The target is the YtkA-like domain-containing protein from Macrococcus.

Target sequence: MKKVLLLMVVSMLLVACNGKKEIKVEEQPKANEMSRFSVKITEGGKAVDDFKGTATFQMKGMDHGTIEANLNHQQDGIYENEIKLPMAGKWTAKIKGNNIDKTIELDIK

Starting nanobody, numbered sequentially along the chain: QLQLVESGGGLVQAGGSMRLSCAASRNVASLDVGWHRQAPGKQRELVAKIWGKAPYDADSVKGRFTISRDNTKNTVYLQMNSLKVEDTAVYYCAAENVRTLKEYWGQGTQVTVSS

In silico complex, binder last:
């Protein structure tokens, strides 16, 4: 088929994928010890390397006592820090910065 | 500056109960407060702790020990039931600031469980 048709399909795929922001947990922390938390941030399938923001951890069922860490860029959309979460159980991590504000559930061991 | 003072230890028969108290010199509501124990020749181990209203107890004491806190008295309690000879140890109260990780420790109280 013609080159014009291929160009239209590529354009429509780029529009459909653009702007979707995703956060994937690469490593979750362990309870009661200083341990690594890392996430990969993508937009439209591409690594986001300019995110500036924080992760705020809250244990489910507690309205107070959040724990916050900056997220430091490693490479290829990966952001990390070390954190100590005092309890195992169900937590939320709120990733906030730039135009990203997403909450992730964690099951901390 | 925070001081922690344990009390309530002593001798008890196996199967018995005992309550330990940890009196803090100031409010500890924001701290991770708990009990550790060290038996002779063994490493010190976490027994139970409480952060906010979230309690934790180690597998070795699960269902037998209950931690609680009274913030109006700046006191944390460890209720120990169904005591075993293996529970014999010095019990230490400890607190940790979860943001700075600064630790505070009491001097310990002996618990001896006789068969």
């Amino acid at each position: 088929m013609k080159k014009v048709l291929l160009l239209m399909v590529v354009s429509m795929l780029l529009v459909a994928c653009n702007g979707k922001k995703e956060i994937k947990v690469e490593e979750q922390p362990k309870a009661n010890e200083m341990s690594r938390f890392s996430v990969k941030i993508t937009e439209g399938g591409k690594a986001v390397d300019d995110f500036k923001g924080t992760a705020t951890f809250q244990m489910k069922g507690m309205d107070h006592g959040t724990i916050e860490a900056n997220l430091n860029h490693q490479q290829d959309g990966i952001y990390e820090n070390e954190i100590k979460l005092p309890m195992a159980g169900k937590w939320t991590a709120k990733i906030k910065g730039n135009n990203i504000d997403k909450t992730i559930e964690l099951d901390i061991k | 500056q925070l001081q922690l003072v344990e009390s309530g230890g002593g001798l008890v028969q196996a199967g018995g109960s005992m309550r330990l108290s940890c009196a803090a010199s100031r409010n500890v509501a924001s701290l991770d407060v708990g009990w550790h124990r060290q038996a002779p020749g063994k490493q010190r181990e976490l027994v139970a702790k409480i952060w906010g209203k979230a309690p934790y107890d180690a597998d070795s004491v699960k269902g037998r020990f209950t931690i609680s806190r009274d913030n109006t008295k700046n006191t944390v309690y460890l209720q120990m039931n169904s005591l075993k000879v293996e529970d014999t140890a010095v019990y230490y109260c400890a607190a940790e600031n979860v943001r700075t990780l600064k630790e505070y420790w009491g001097q310990g109280t002996q618990v001896t469980v006789s068969s």

Every structure and binding outcome described here was computed, and none was measured.

## Design 1: I50F

The edit I50F, in the nanobody's CDR2, was predicted to weaken binding greatly. I50 had only grazed target M87, yet with phenylalanine there the nanobody could not be placed reliably. So slight a contact does not explain the loss, and the starting sequence was retained.

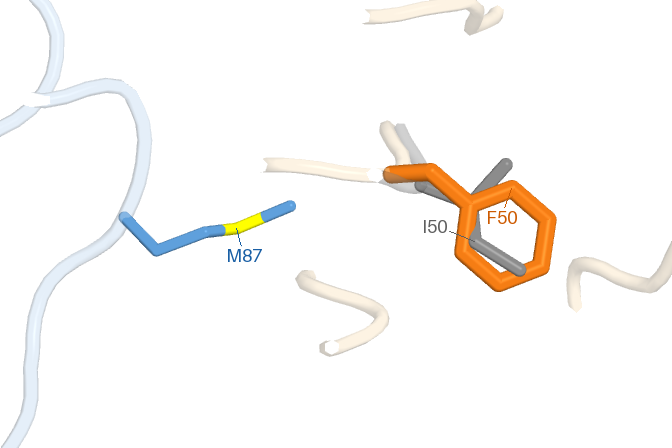
I50F overlaid on the earlier pose, with the old side chain in gray, the new one in orange and target M87 in blue. Here and below, any dashes link polar atoms that lie close in one sampled model; a bond that most other predictions lack is treated as absent in the text.

## Design 2: A54G and N97D

Together, A54G in CDR2 and N97D in CDR3 were strongly disfavored by the calculation. A54 had rested against target M59, whereas N97 had no stable contact. The pair removed a methyl group and added a negative charge, leaving no convincing complex. Either edit could have been responsible, and neither was kept.

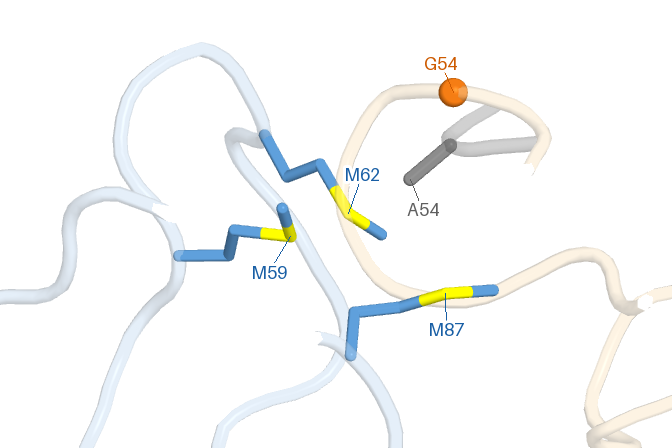
A54G superimposed on the earlier pose, near target M59, M62 and M87.

## Design 3: G52I and A54V

The CDR2 edits G52I and A54V were expected to hurt badly and were dropped. G52 had brushed target M62, and A54 had lain against target M59. With branched side chains at both positions, no dependable binding mode emerged, possibly because the loop became crowded or changed shape.

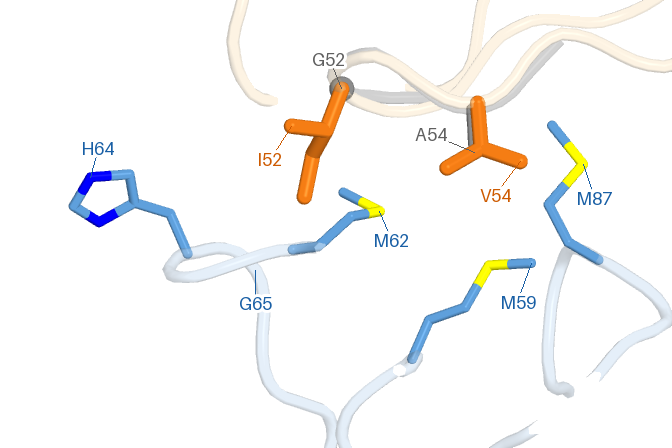
G52I and A54V laid onto the earlier pose, beside target M59, M62, H64, G65 and M87.

## Design 4: V98Y

V98Y, in CDR3, was predicted to be highly deleterious and was rejected. Valine had nestled against target I67 and P86, while the tyrosine variant had no trustworthy placement. This nonpolar patch probably suits a compact hydrocarbon better than a large ring tipped with a hydroxyl.

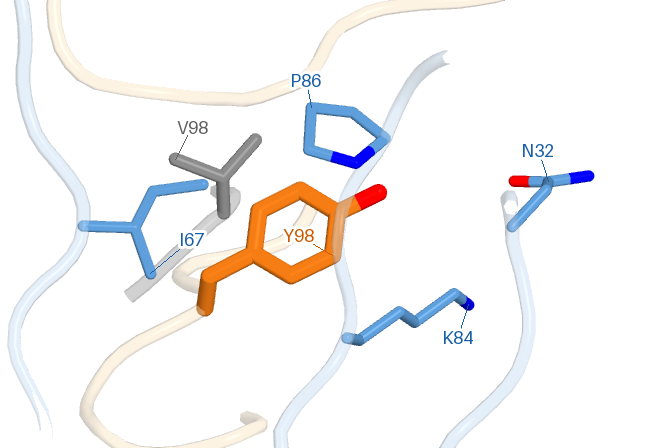
V98Y with target N32, I67, K84 and P86.

## Design 5: Y56D

The calculation heavily disfavored Y56D in CDR2, so the tyrosine stayed. It had leaned on target M87, a common pairing of an aromatic ring with methionine. Aspartate offers a charge and little nonpolar surface, which may be why the model no longer settled on a complex.

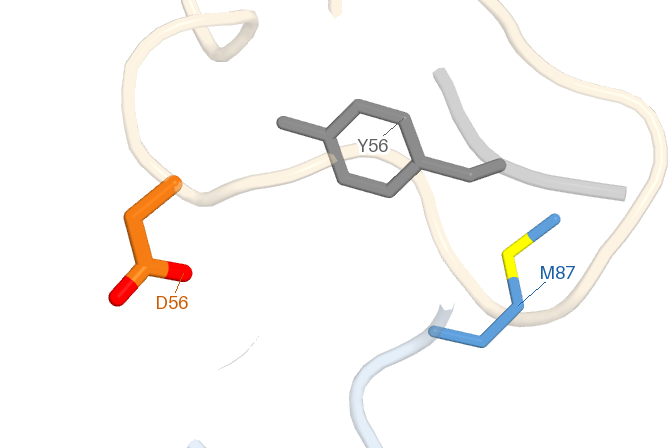
Y56D overlaid on the earlier pose, next to target M87.

## Design 6: W51F and G52T

Combining W51F and G52T in CDR2 was expected to reduce affinity sharply, and both were discarded. W51 had sat among target M59, M62, G65, P86, M87 and W91, with binder G52 just reaching target M62. The variant's position was uncertain. Phenylalanine may have underfilled this hydrophobic site, though the threonine could also have contributed.

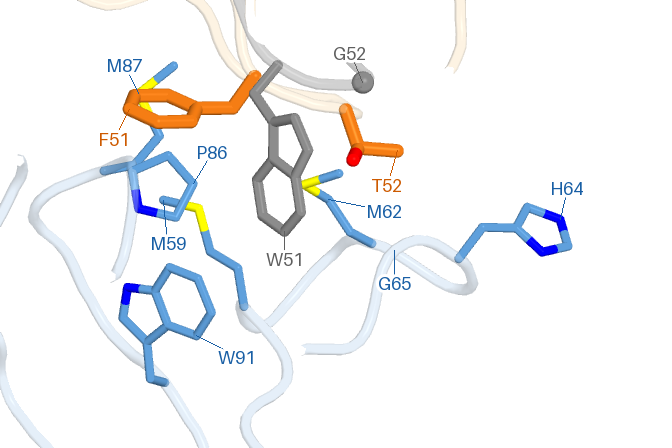
W51F and G52T on the earlier pose, among target M59, M62, H64, P86, M87 and W91.

## Design 7: W51L and R99T

W51L with R99T was predicted to be severely deleterious. The edits removed the tryptophan from its hydrophobic site and replaced the CDR3 arginine that had hydrogen-bonded to the backbone of target T66. No credible complex remained to show which mattered more, and neither was carried forward.

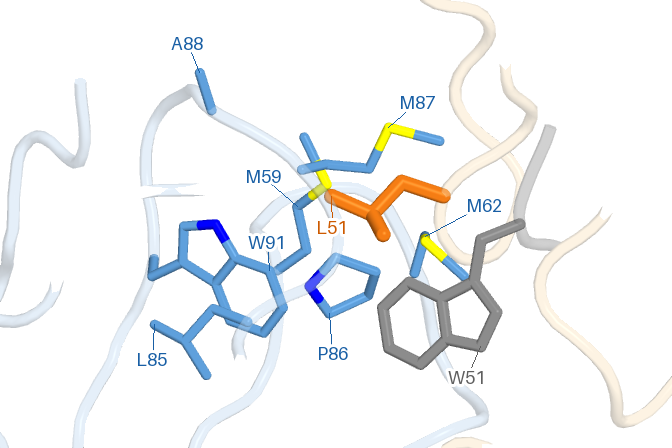
W51L superimposed on the earlier pose, with target M59, M62, P86, M87 and W91.

## Design 8: G52F

G52F was predicted to weaken binding substantially and was set aside. Glycine's faint contact with target M62 gave way to an unresolved binding mode. A light contact need not mean spare room, and a rigid ring may have been hard to accommodate here.

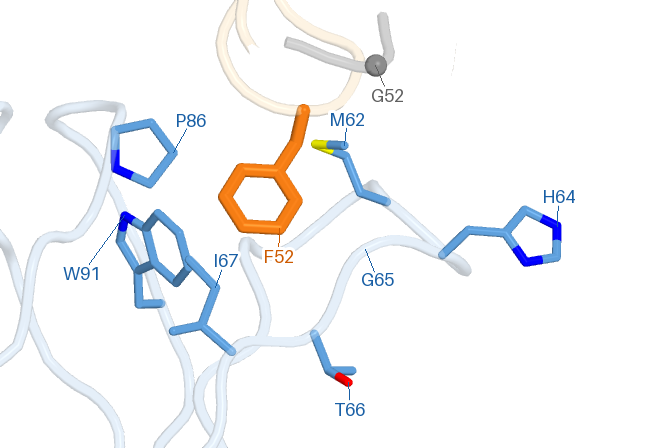
G52F laid onto the earlier pose, near target M62, H64, G65, T66 and I67.

## Design 9: G52I

On its own, G52I was expected to hurt greatly. Replacing the glycine beside target M62 again left the nanobody without a reliable placement, so this edit could cause a large loss without the A54V of design 3. The starting sequence remained the best design so far.

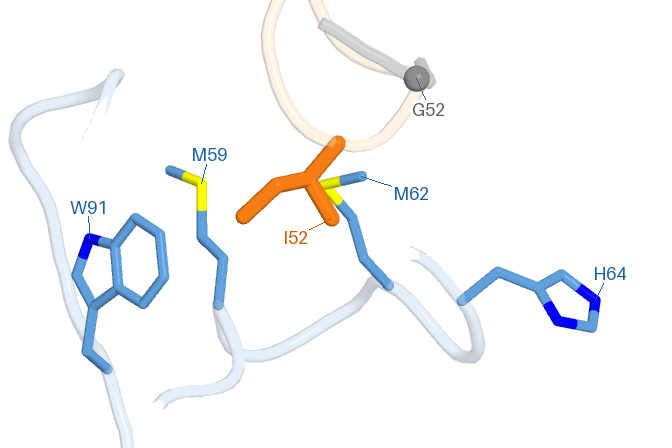
G52I overlaid on the earlier pose, beside target M59, M62, H64 and W91.

## Design 10: P55T

P55T, in CDR2, was predicted to strengthen binding greatly and gave the best design so far. Proline and threonine both merely skimmed target M87, so the contacts do not account for the gain. One possibility is that removing proline's backbone constraint let the loop sit more comfortably. T55 was carried forward.

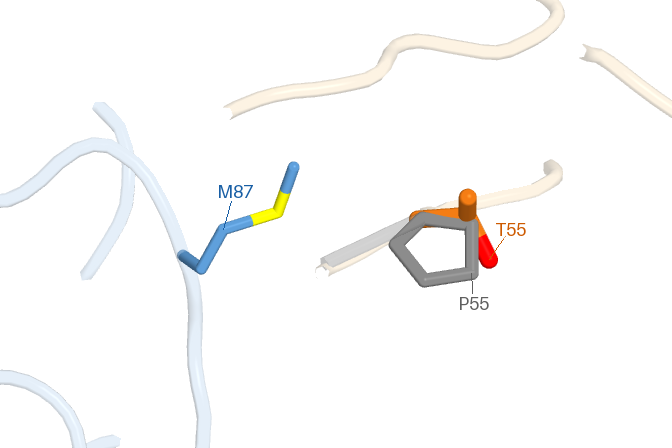
P55T beside target M87.

## Design 11: V98T

Added to the P55T design, V98T was expected to reduce affinity and was not kept. Valine had contacted target I67 and P86, but threonine held only I67. The side chains are similar in shape, so swapping a methyl for a hydroxyl probably cost hydrophobic contact. With V98Y, this suggested that both size and polarity mattered.

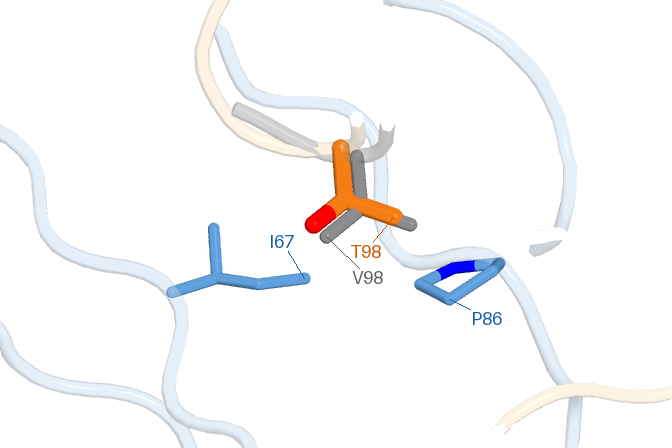
V98T with target I67 and P86.

## Design 12: I50Y

The calculation strongly disfavored I50Y, and isoleucine stayed. Its marginal contact with target M87 again offered little explanation for the lack of a convincing complex. Since phenylalanine had fared similarly, an aromatic ring here may disturb the loop that presents binder K49 and W51.

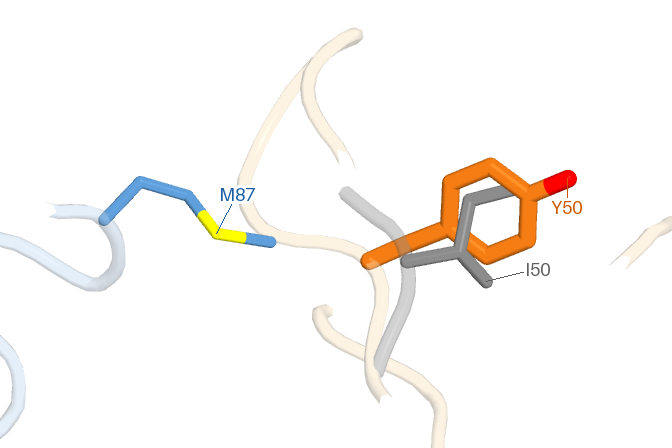
I50Y superimposed on the earlier pose, near target M87.

## Design 13: G52V

G52V was predicted to be neutral and was not adopted. Where glycine had only grazed target M62 and H64, valine pressed against both, and binder K53 also gained contact with target M62. The added contact may have been offset by a cost in loop shape. Because T55 was now present, the contrast with G52I could reflect the background as well as side-chain size.

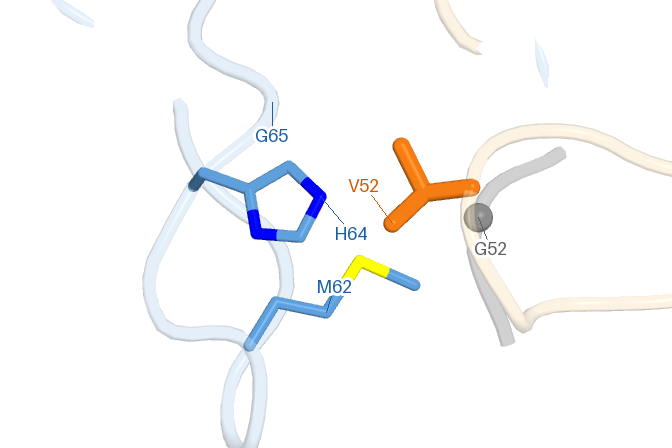
G52V beside target M62, H64 and G65.

## Design 14: R99Q

R99Q, in CDR3, was expected to enhance affinity and joined P55T in the best design so far. In the P55T design, R99 no longer had its original hydrogen bond or any other persistent target contact. Glutamine formed a hydrogen bond to the backbone of target E68, suggesting that its shorter, neutral amide was better placed along this strand.

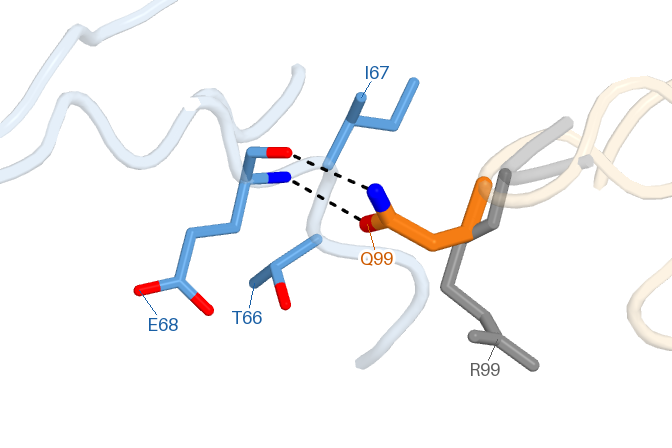
R99Q alongside target T66, I67 and E68.

## Design 15: K49H and W51I

The CDR2 pair K49H and W51I was predicted to be very deleterious and was rejected. K49 had lain against target N32 and M87, hydrogen-bonding to N32 and the backbone of target P86. Histidine lacks lysine's reach, and isoleucine lacks the broad ring that W51 set among the target's methionines. Either change might explain why no dependable complex was found.

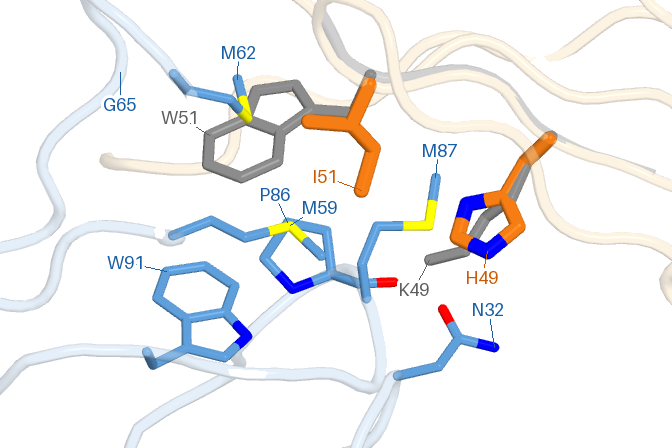
K49H and W51I on the earlier pose, among target N32, M59, M62, P86, M87 and W91.

## Design 16: W51L

W51L alone was expected to reduce affinity drastically, so tryptophan was retained. It had still occupied the site lined by target M59, M62, G65, P86, M87 and W91, whereas the leucine variant could not be positioned with confidence. Hydrophobicity alone was apparently insufficient. Every design that replaced W51 fared far worse, consistent with a need for its large, flat ring.

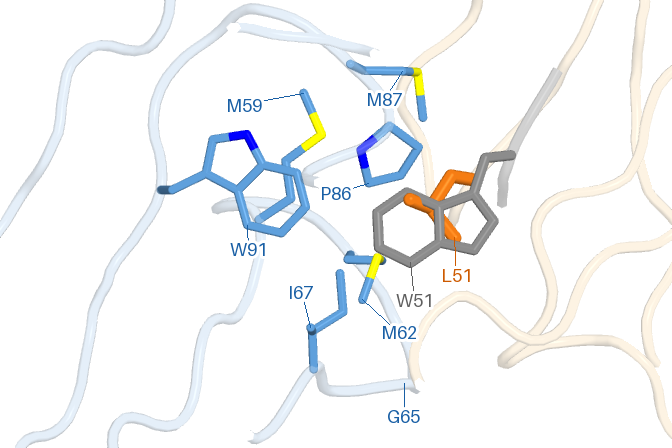
W51L amid target M59, M62, G65, I67, P86, M87 and W91.

## Design 17: A54W

A54W was disfavored by the calculation and was dropped. Alanine by now touched target M59 and M87, and tryptophan extended this to target G61 and M62. Binder K53 also gained a hydrogen bond to the G61 backbone, and binder Y56 regained contact with target M87. These additions do not explain the loss, although the bulk may have strained the fit.

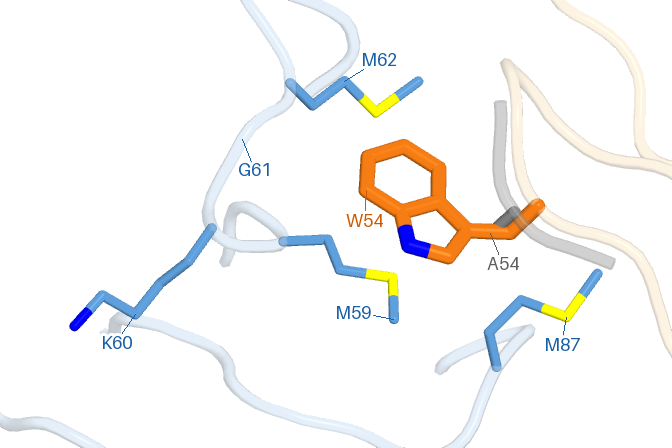
A54W with target M59, K60, G61, M62 and M87.

## Design 18: A29V and G52M

A29V in CDR1 and G52M in CDR2 were together predicted to be beneficial, and both entered the best design so far. Position 29 had no lasting target contact before or after. Glycine had just reached target M62, but methionine lay along target M62, H64 and G65, while binder A54 lost contact with target M59. A flexible, unbranched chain may follow this loop better than branched or aromatic ones. However, G52M was never tried alone, so A29V could have contributed.

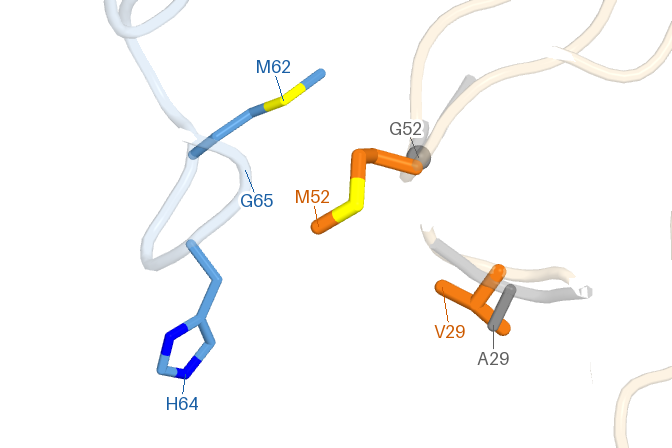
G52M and A29V, shown with target M62, H64 and G65.

## Design 19: I50N and A54V

I50N with A54V was expected to hurt, and neither edit was kept. Asparagine, like isoleucine, only brushed target M87. Valine kept alanine's contact with that residue and added target M59 and M62, but binder D32 in CDR1 lost contact with target P86. The cost could have come from polarity at position 50, bulk at position 54, or both.

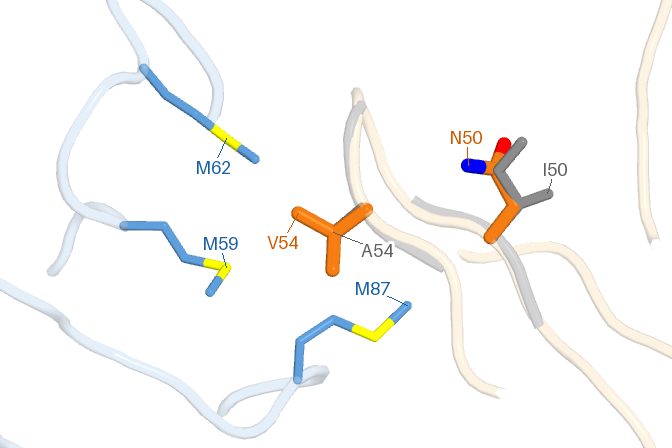
I50N and A54V near target M59, M62 and M87.

## What the predictions favor

The best design overall was design 18, carrying A29V, G52M, P55T and R99Q. It was predicted to bind far better than the starting nanobody, and its interface was modelled with confidence.

Final sequence: QLQLVESGGGLVQAGGSMRLSCAASRNVVSLDVGWHRQAPGKQRELVAKIWMKATYDADSVKGRFTISRDNTKNTVYLQMNSLKVEDTAVYYCAAENVQTLKEYWGQGTQVTVSS

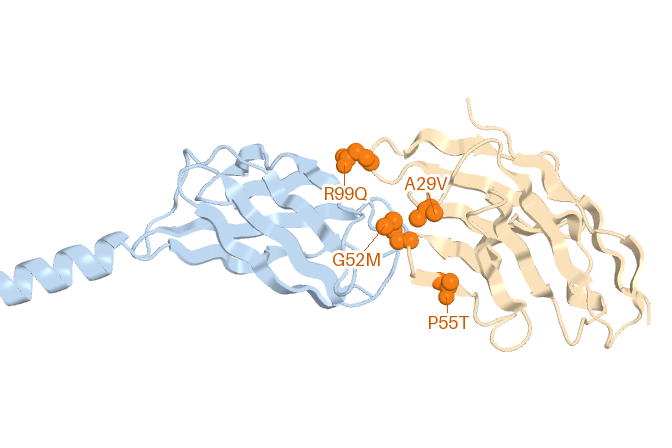
The whole final complex, with the target in pale blue, the binder in pale orange and side chains that differ from the start as orange spheres.

The predictions favor a binder anchored by tryptophan at position 51, in the hydrophobic site around target M59, M62, P86, M87 and W91. Beside it, binder K49 supplies hydrogen bonds to target N32 and the P86 backbone, and a compact, nonpolar valine at 98 meets target I67 and P86. Binder E96 forms a salt bridge with target K84, binder L101 rests on target M34 and K84, and binder D32 touches target P86, although these positions were never varied.

Around that core, the calculations favor threonine over proline at 55 and glutamine at 99, within reach of the target E68 backbone. They also favor flexible methionine at 52, at least together with valine at 29. Isoleucine at 50, alanine at 54 and tyrosine at 56 were preferred in every comparison made.

The predictions argue against smaller side chains at 51, aromatic rings at 50, extra bulk at 54, aspartate at 56, and a large or polar residue at 98. Phenylalanine and isoleucine at 52 were also disfavored, though tried only in the starting background. Extra contact alone was a poor guide to predicted affinity, since A54W added contacts and was disfavored, while the largest gain, P55T, came without a new one.